User: The target is a bacterial DUF493 domain-containing protein, possibly just one domain of it, and the binder is a nanobody.

Target: MDEKKLNQLKAVLDETMEWPSPYVFKFIVPVDQKESLIALVGDADVSFRPSKKGNYMSITVKKHLQSSEDVITIYLRVSSIEGIISL

Starting nanobody: QVQLVEYGGGSVQAGGYLRLSCVASGSTSSISIMGWYRQAPGKERELVASITNDGVPSYADSVKGRFTISRDNAKNTVYLQMNSLKPEDTAVYYCAAVTRGPEYTLYWGQGTQVTVSS

Co-folded model of the target and the binder:
């Protein structure tokens, strides 16, 4: 996780969005990490779609956030999940 | 992997109007925010308007009430309706897209000239 890149993302989000705002995350996780992801993202509108082989899940998280800091915080939290891809 | 193409630039008299469009192609599902920047001669590029995937717009103070950003999800197209144009709006207008994710990318179109004569 590149801390400089995350700080640049925060600046772009603050330039281009007004806060608070709904925000959409998309992830791919191993199927056995589904509950871990749900716990880490907290209260949100979550939808799932399993892969063809069933080893992974595509997850869409829609959450009302108070600031760009909350976006960065969620990316940092979920980065602990082995095998996660943040889209 | 995202390509942006602007349309609709041109010359118009002060008080007139123009509508710009930006068509996105490629990995468009990765886009979180689209917007318009402009650059006048001798000035830095500045944000004009932006819109999220969910359709939430934001505007620079200098264009509020005169410009409207909107999107057509079926066409992967973002529009900028520019009303009550002033000579100060003369610039090259660039479409931009910000991708989702911690490794975001910022994509730019080629730009389209808008000229407003008094």
């Amino acid at each position: 996780m590149d801390e400089k890149k995350l700080n640049q993302l925060k600046a772009v989000l603050d330039e281009t969005m007004e806060w608070p705002s709904p925000y959409v995350f998309k992830f791919i996780v191993p199927v056995d990490q589904k509950e871990s992801l749900i716990a880490l993202v907290g209260d949100a509108d979550v939808s799932f779609r399993p892969s063809k082989k069933g080893n992974y899940m595509s997850i869409t998280v829609k959450k009302h956030l108070q600031s760009s800091e909350d976006v960065i915080t969620i990316y940092l939290r979920v980065s602990s999940i082995e095998g996660i891809i943040s889209l | 992997q995202v390509q942006l193409v602007e349309y609709g630039g041109g010359s118009v008299q002060a008080g007139g109007y123009l509508r710009l469009s930006c068509v996105a192609s490629g990995s468009t599902s990765s886009i979180s925010i689209m917007g318009w920047y402009r650059q006048a001669p001798g000035k830095e590029r500045e944000l004009v308007a932006s819109i999220t995937n969910d359709g939430v717009p934001s505007y620079a103070d200098s264009v509020k009430g005169r410009f409207t950003i909107s999107r057509d999800n079926a066409k992967n197209t973002v529009y900028l309706q520019m009303n009550s144009l002033k000579p100060e709006d003369t610039a090259v207008y660039y479409c931009a897209a910000v991708t989702r994710g911690p490794e975001y990318t910022l994509y730019w179109g080629q730009g389209t000239q808008v000229t407003v004569s008094s």

Where is the binding site?

Advisor: It covers the target's helical stretch from Lys5 to Thr16, the following loop and the strand through Lys26, along with Met1, Lys62, Tyr75, Ser86 and Leu87. Numbering is sequential, without an antibody scheme. All structures and binding changes here are predictions, not measurements. Each mutant is compared with the template, the best design so far.

User: Does Ile33Ser + Val98Met tend to improve or spoil binding?

Advisor: It is predicted to spoil it badly. Ile33 in CDR1 rests against target Thr16 and Met17, and Val98 in CDR3 against Val12. The mutant cannot be placed reliably. Losing one branched hydrophobic side chain while lengthening another may disturb the fit, but their effects are inseparable.

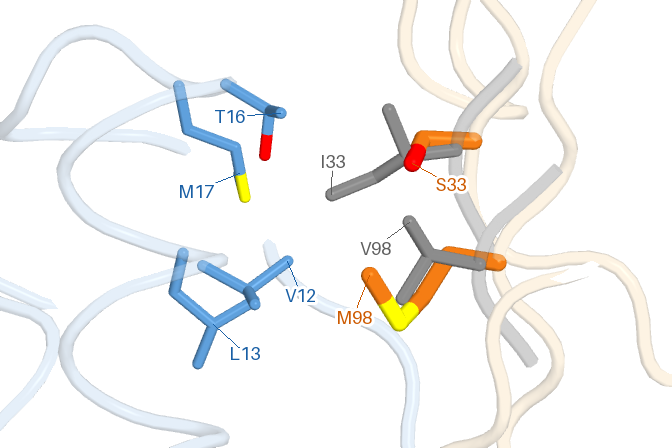
Ile33Ser + Val98Met overlaid on the template's pose near Val12, Thr16 and Met17, with old side chains gray, new ones orange and target residues blue. In every panel, a dashed line is a polar contact in that particular model; a bond that most other predictions lack is treated as absent in the text.

User: How does Ser32Tyr compare with the template?

Advisor: It probably underperforms by a wide margin. Ser32 in CDR1 has no steady contact, whereas tyrosine hydrogen-bonds to target Tyr23. However, the pose shifts: binder Asp54 gains a salt bridge to target Lys26, but binder Ile33 and Leu47 lose target Met17 and Glu15, respectively. The rearrangement seems to cost more than it brings.

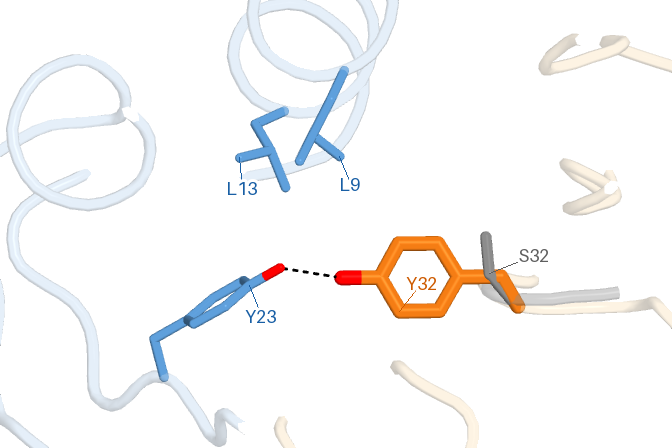
Ser32Tyr near target Leu9, Leu13 and Tyr23, with the old binder overlaid on the new pose.

User: Does Asp54Ala strengthen the hold on the target?

Advisor: No, predicted binding gets much weaker. Asp54 in CDR2 forms a salt bridge with target Lys62, while alanine only grazes Pro22. Losing the charge pair is a plausible cause.

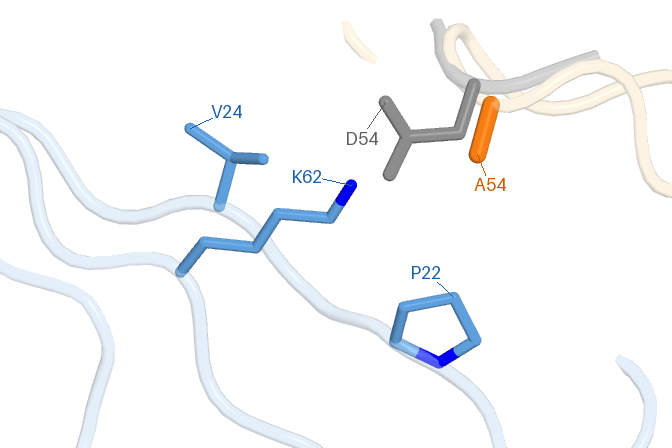
Asp54Ala beside target Pro22, Val24 and Lys62.

User: What does Gly101Trp + Tyr104Asn do to binding?

Advisor: It sharply weakens predicted binding. In CDR3, Gly101's backbone hydrogen-bonds to target Tyr75, and Tyr104 lies along Lys5, Gln8, Leu9 and Val12. The mutant's pose is uncertain. Tryptophan may crowd the loop, and asparagine offers the helix far less surface.

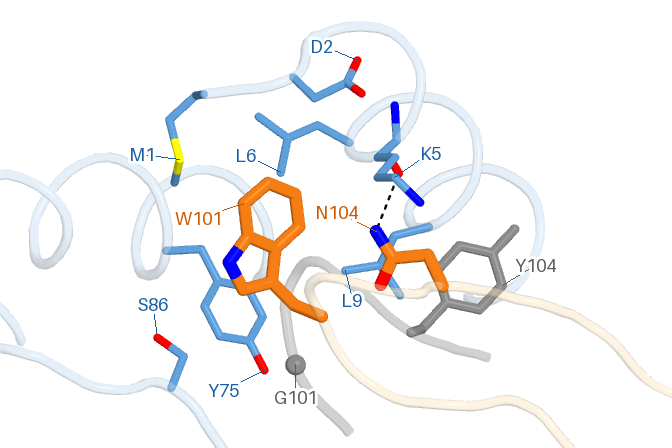
Gly101Trp + Tyr104Asn near target Lys5, Leu9 and Tyr75.

User: Would Glu103Arg improve or spoil binding?

Advisor: It is expected to spoil it severely, leaving no dependable pose. Glu103 in CDR3 only brushes target Asp2 and Lys5. Reversing the charge near Lys5 could be unfavorable, but such light contacts hardly explain so large a loss.

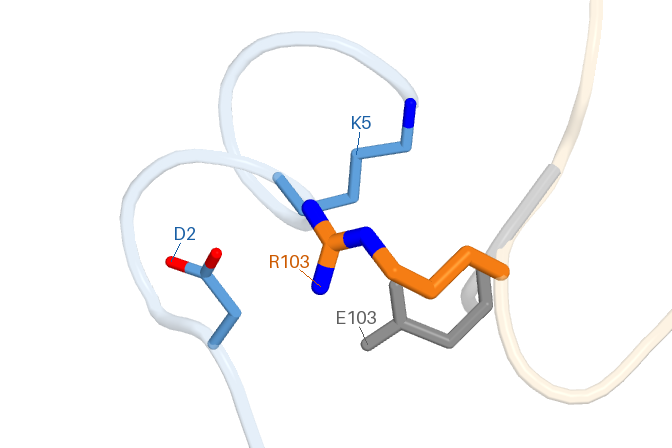
Glu103Arg overlaid on the template's pose near target Asp2 and Lys5.

User: How does Ser50Leu measure up?

Advisor: It probably falls far below the template. Ser50 in CDR2 sits against target Thr16 and hydrogen-bonds to its backbone. Leucine has no hydroxyl and may be too bulky here, and no convincing pose emerges.

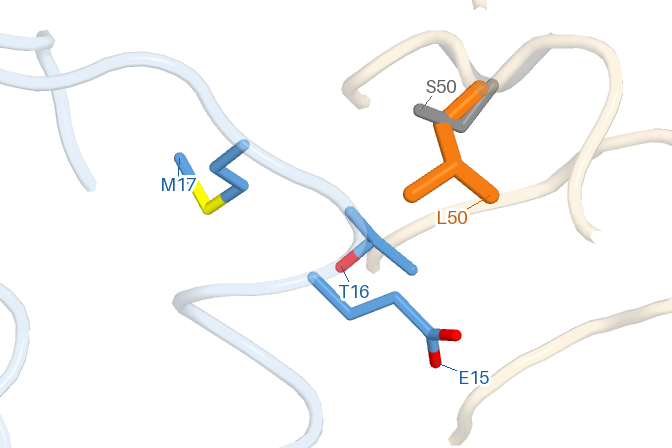
Ser50Leu overlaid on the template's pose near target Glu15, Thr16 and Met17.

User: Does Ser58Tyr + Gly101Leu tighten binding?

Advisor: No, modelled binding is far weaker and the pose is unresolved. Ser58 in CDR2 hydrogen-bonds to target Glu18, and Gly101 meets Tyr75 through its backbone. Either larger side chain might interfere, so neither can be singled out.

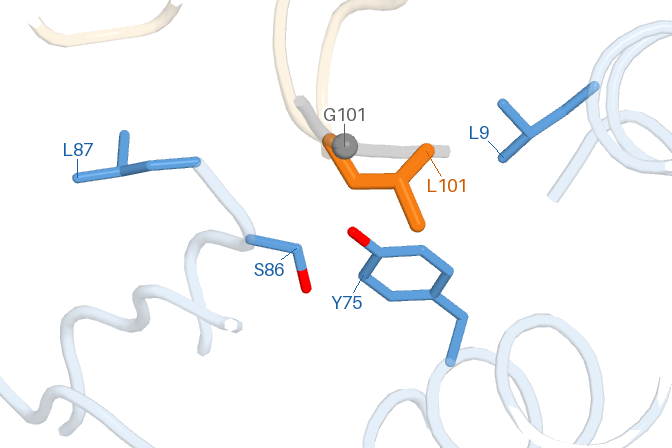
Gly101Leu overlaid on the template's pose near target Leu9, Tyr75 and Leu87.

User: What is the effect of Ile33Leu + Arg100Val?

Advisor: It greatly weakens predicted binding, with no trustworthy pose. Arg100 in CDR3 hydrogen-bonds to the backbone of target Val24 and lies against Phe25, Lys26 and Leu87. Valine removes the like charge near Lys26, but also that reach and side-chain hydrogen bonding. Leucine's different branching could separately upset the fit against target Thr16 and Met17.

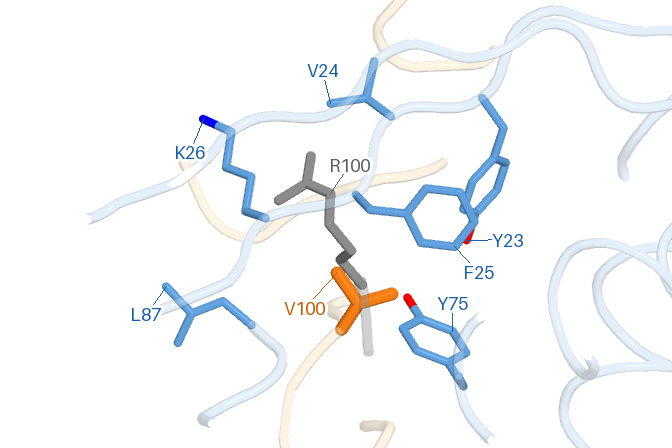
Arg100Val overlaid on the template's pose near target Val24, Phe25, Lys26 and Leu87.

User: Does Ser58Leu tend to help or harm binding?

Advisor: It is predicted to help. Leucine gives up serine's hydrogen bond to target Glu18 but touches Thr16, Met17 and Glu18 together. Covering their nonpolar portions apparently outweighs one polar link. This mutant becomes the template.

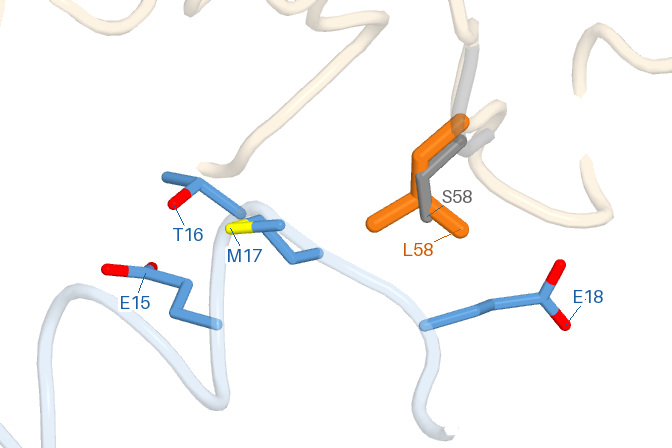
Ser58Leu beside target Thr16, Met17 and Glu18.

User: How does Leu58Thr + Gly101Glu compare with it?

Advisor: It probably does much worse, and its placement is unreliable. Threonine has less reach toward target Thr16 through Glu18, and glutamate puts a charge where glycine approaches Tyr75. Every replacement of Gly101 so far accompanies a large predicted loss, though always alongside another mutation.

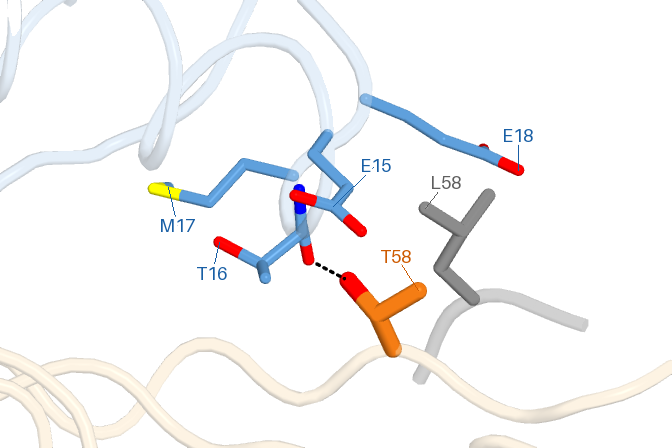
Leu58Thr beside target Thr16, Met17 and Glu18.

User: Does Pro102Ala strengthen binding?

Advisor: No, computed binding is much weaker. Pro102 in CDR3 nestles against target Met1, Tyr75 and Ser86, and alanine keeps only the first two. One lost contact seems a small cause, so proline's rigid ring may also hold the loop in shape.

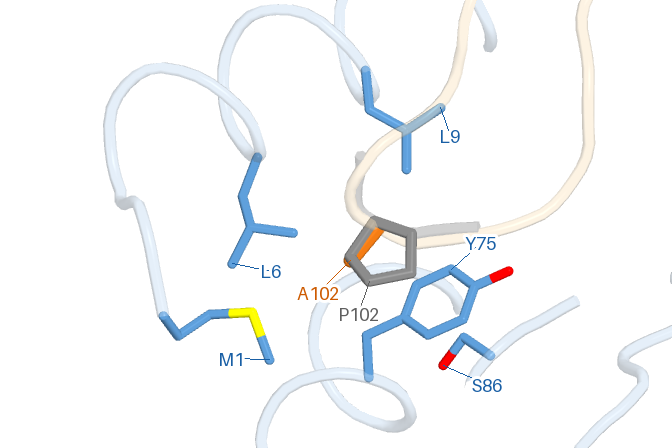
Pro102Ala near target Met1, Tyr75 and Ser86.

User: What does Ser32Tyr + Tyr59Ile do?

Advisor: It strengthens predicted binding. Unlike serine, Tyr32 lies against target Tyr23 and Val24 and hydrogen-bonds to Val24's backbone, and binder Arg100 regains its bond to that backbone. Position 59 in CDR2 has no steady contact before or after. Since Ser32Tyr alone fares poorly in the starting design, its effect probably depends on Leu58, Ile59 or both. Both mutations join the template.

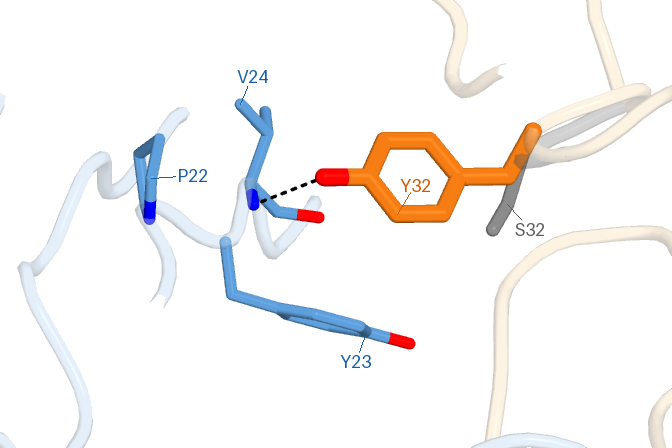
Ser32Tyr beside target Pro22, Tyr23 and Val24.

User: Is Tyr104Trp + Leu106Gln likely to improve or spoil binding?

Advisor: It is predicted to improve it. Tryptophan keeps tyrosine's backbone hydrogen bond to target Lys5 and its contacts with Lys5, Gln8, Leu9 and Val12, and adds a bond to Lys5's backbone. Nearby in CDR3, Gln106 skims target Val12, where leucine has no steady contact. The larger ring with its NH donor plausibly suits this helix, but the credit cannot be divided. Both are carried forward.

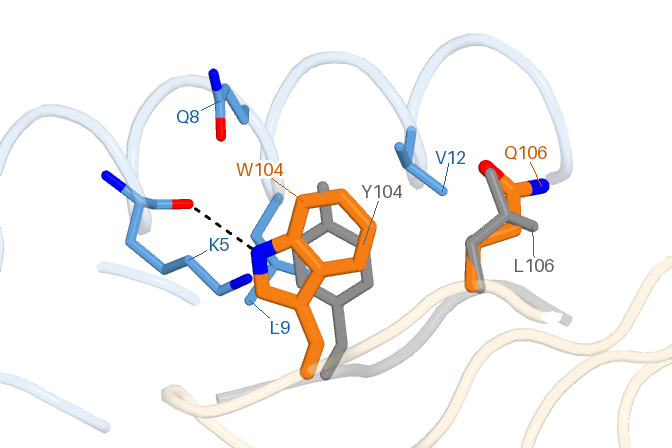
Tyr104Trp + Leu106Gln beside target Lys5, Gln8, Leu9 and Val12.

User: How does Asp54Tyr + Leu58Gly fare against the template?

Advisor: It probably fares far worse. Asp54 now only brushes target Val24 and Lys62, and tyrosine settles against Val24. Glycine, however, loses all of Leu58's contacts, while binder Tyr32 loses its packing against target Val24 and Arg100 against Phe25. The new aromatic contact apparently cannot compensate.

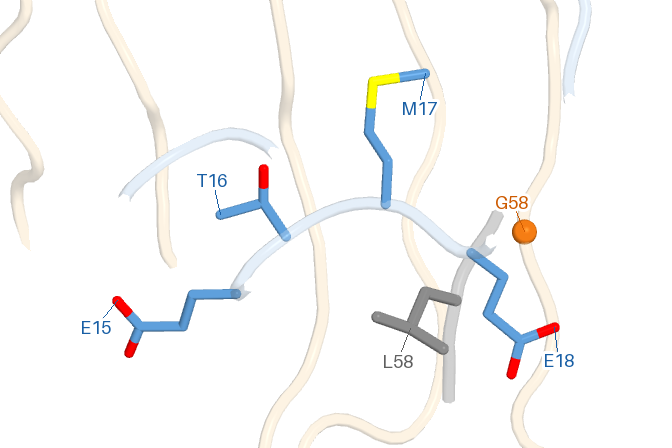
Leu58Gly near target Thr16, Met17 and Glu18.

User: Does Tyr32Phe + Asp54Ser give a firmer hold?

Advisor: No, the predicted hold is far weaker, without a reliable pose. Phenylalanine lacks the hydroxyl that probably links Tyr32 to the backbone of target Val24, and serine removes the negative charge near Lys62. Either could matter.

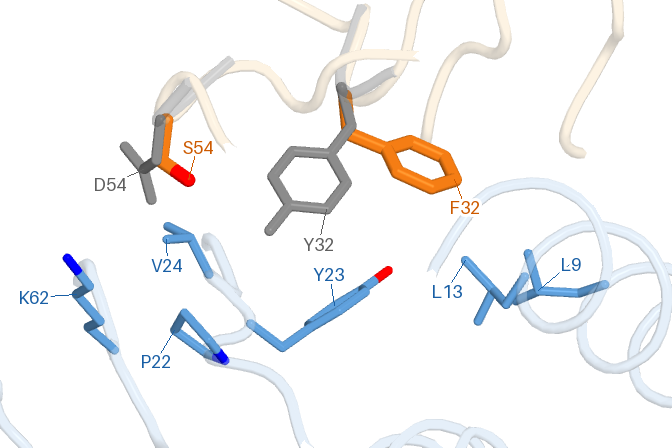
Tyr32Phe + Asp54Ser overlaid on the template's pose near target Tyr23, Val24 and Lys62.

User: What does Ile33Val + Ser50Tyr do to binding?

Advisor: It weakens modelled binding greatly and leaves the pose in doubt. Both original residues meet target Thr16. Valine shortens one, while tyrosine greatly enlarges the other. Together with Ser50Leu, this suggests little spare room at position 50.

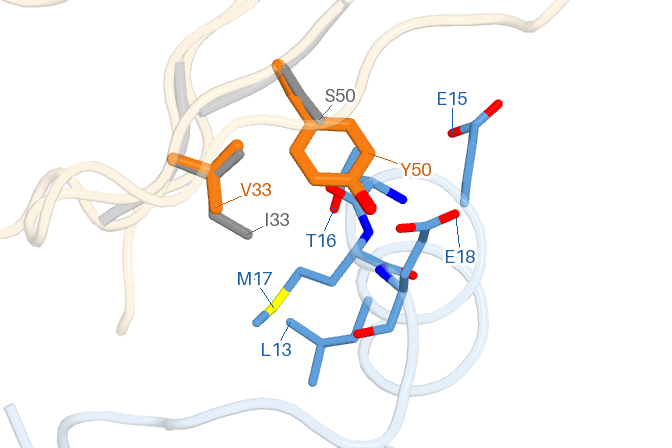
Ile33Val + Ser50Tyr overlaid on the template's pose near target Thr16 and Met17.

User: Does Asp54Asn + Pro102Glu improve or spoil things?

Advisor: It is expected to spoil binding badly. Asparagine keeps a faint contact with target Val24 but loses Lys62. Glutamate only grazes target Met1, Lys5, Tyr75 and Ser86, replacing proline's close fit. As with Pro102Ala, losing the ring may matter, although the lost charge at 54 could contribute.

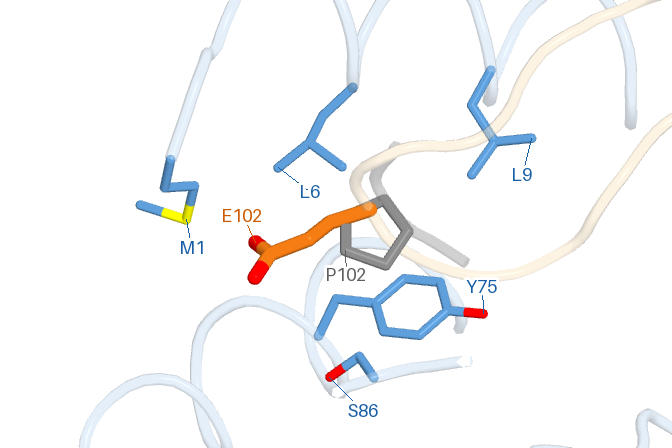
Pro102Glu near target Met1, Tyr75 and Ser86.

User: How does Leu58Ser + Arg100Lys compare with the template?

Advisor: It probably underperforms. Serine restores the hydrogen bond to target Glu18 but loses Thr16 and Met17, undoing an earlier favorable change. Lysine keeps the bond to target Val24's backbone and touches Val24 and Leu87, but loses Phe25 and Lys26. Less coverage at both positions may explain the decline.

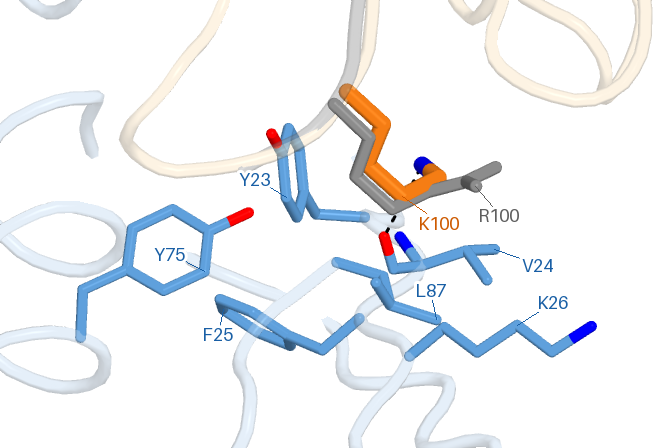
Arg100Lys near target Val24, Phe25, Lys26 and Leu87.

User: Which design is best overall, and what does this target want?

Advisor: The best carries Ser32Tyr + Ser58Leu + Tyr59Ile + Tyr104Trp + Leu106Gln. It is predicted to bind far better than the starting nanobody, with a confidently modelled interface.

Its sequence: QVQLVEYGGGSVQAGGYLRLSCVASGSTSSIYIMGWYRQAPGKERELVASITNDGVPLIADSVKGRFTISRDNAKNTVYLQMNSLKPEDTAVYYCAAVTRGPEWTQYWGQGTQVTVSS

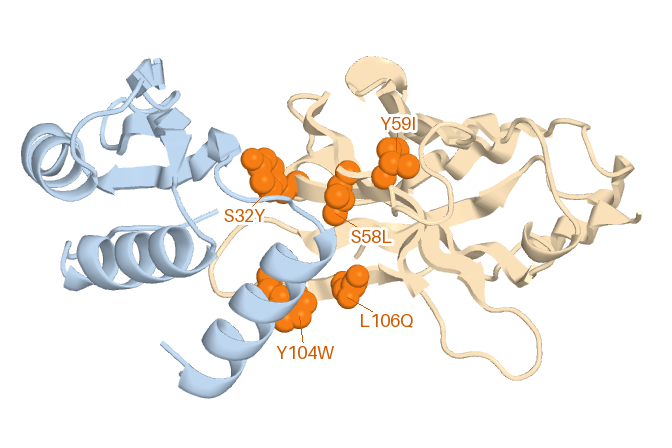
The whole final complex, with the target pale blue, the binder pale orange and side chains that differ from the start as orange spheres.

Along the target's first helix, the predictions favor a large aromatic at binder position 104, preferably tryptophan paired with Gln106, and Val98 against target Val12. Around target Thr16 through Glu18, they favor hydrophobic Ile33 and Leu58 beside a small, hydrogen-bonding Ser50. Binder Thr52 and framework Tyr37 also contact this region, but are untested.

At the target's strand, they favor side chains that both cover it and bond to Val24's backbone: Arg100, and Tyr32 when accompanied by Leu58 and Ile59. Near target Tyr75, they favor keeping the binder's compact Gly101 and Pro102.

They argue against bulk at 50, shrinking Leu58, replacing that glycine or proline, and giving up the acidic Asp54 or Glu103, however light their contacts look. The preferences at 32, 33, 98, 100, 101 and 104 are less certain, because they rest on paired mutations.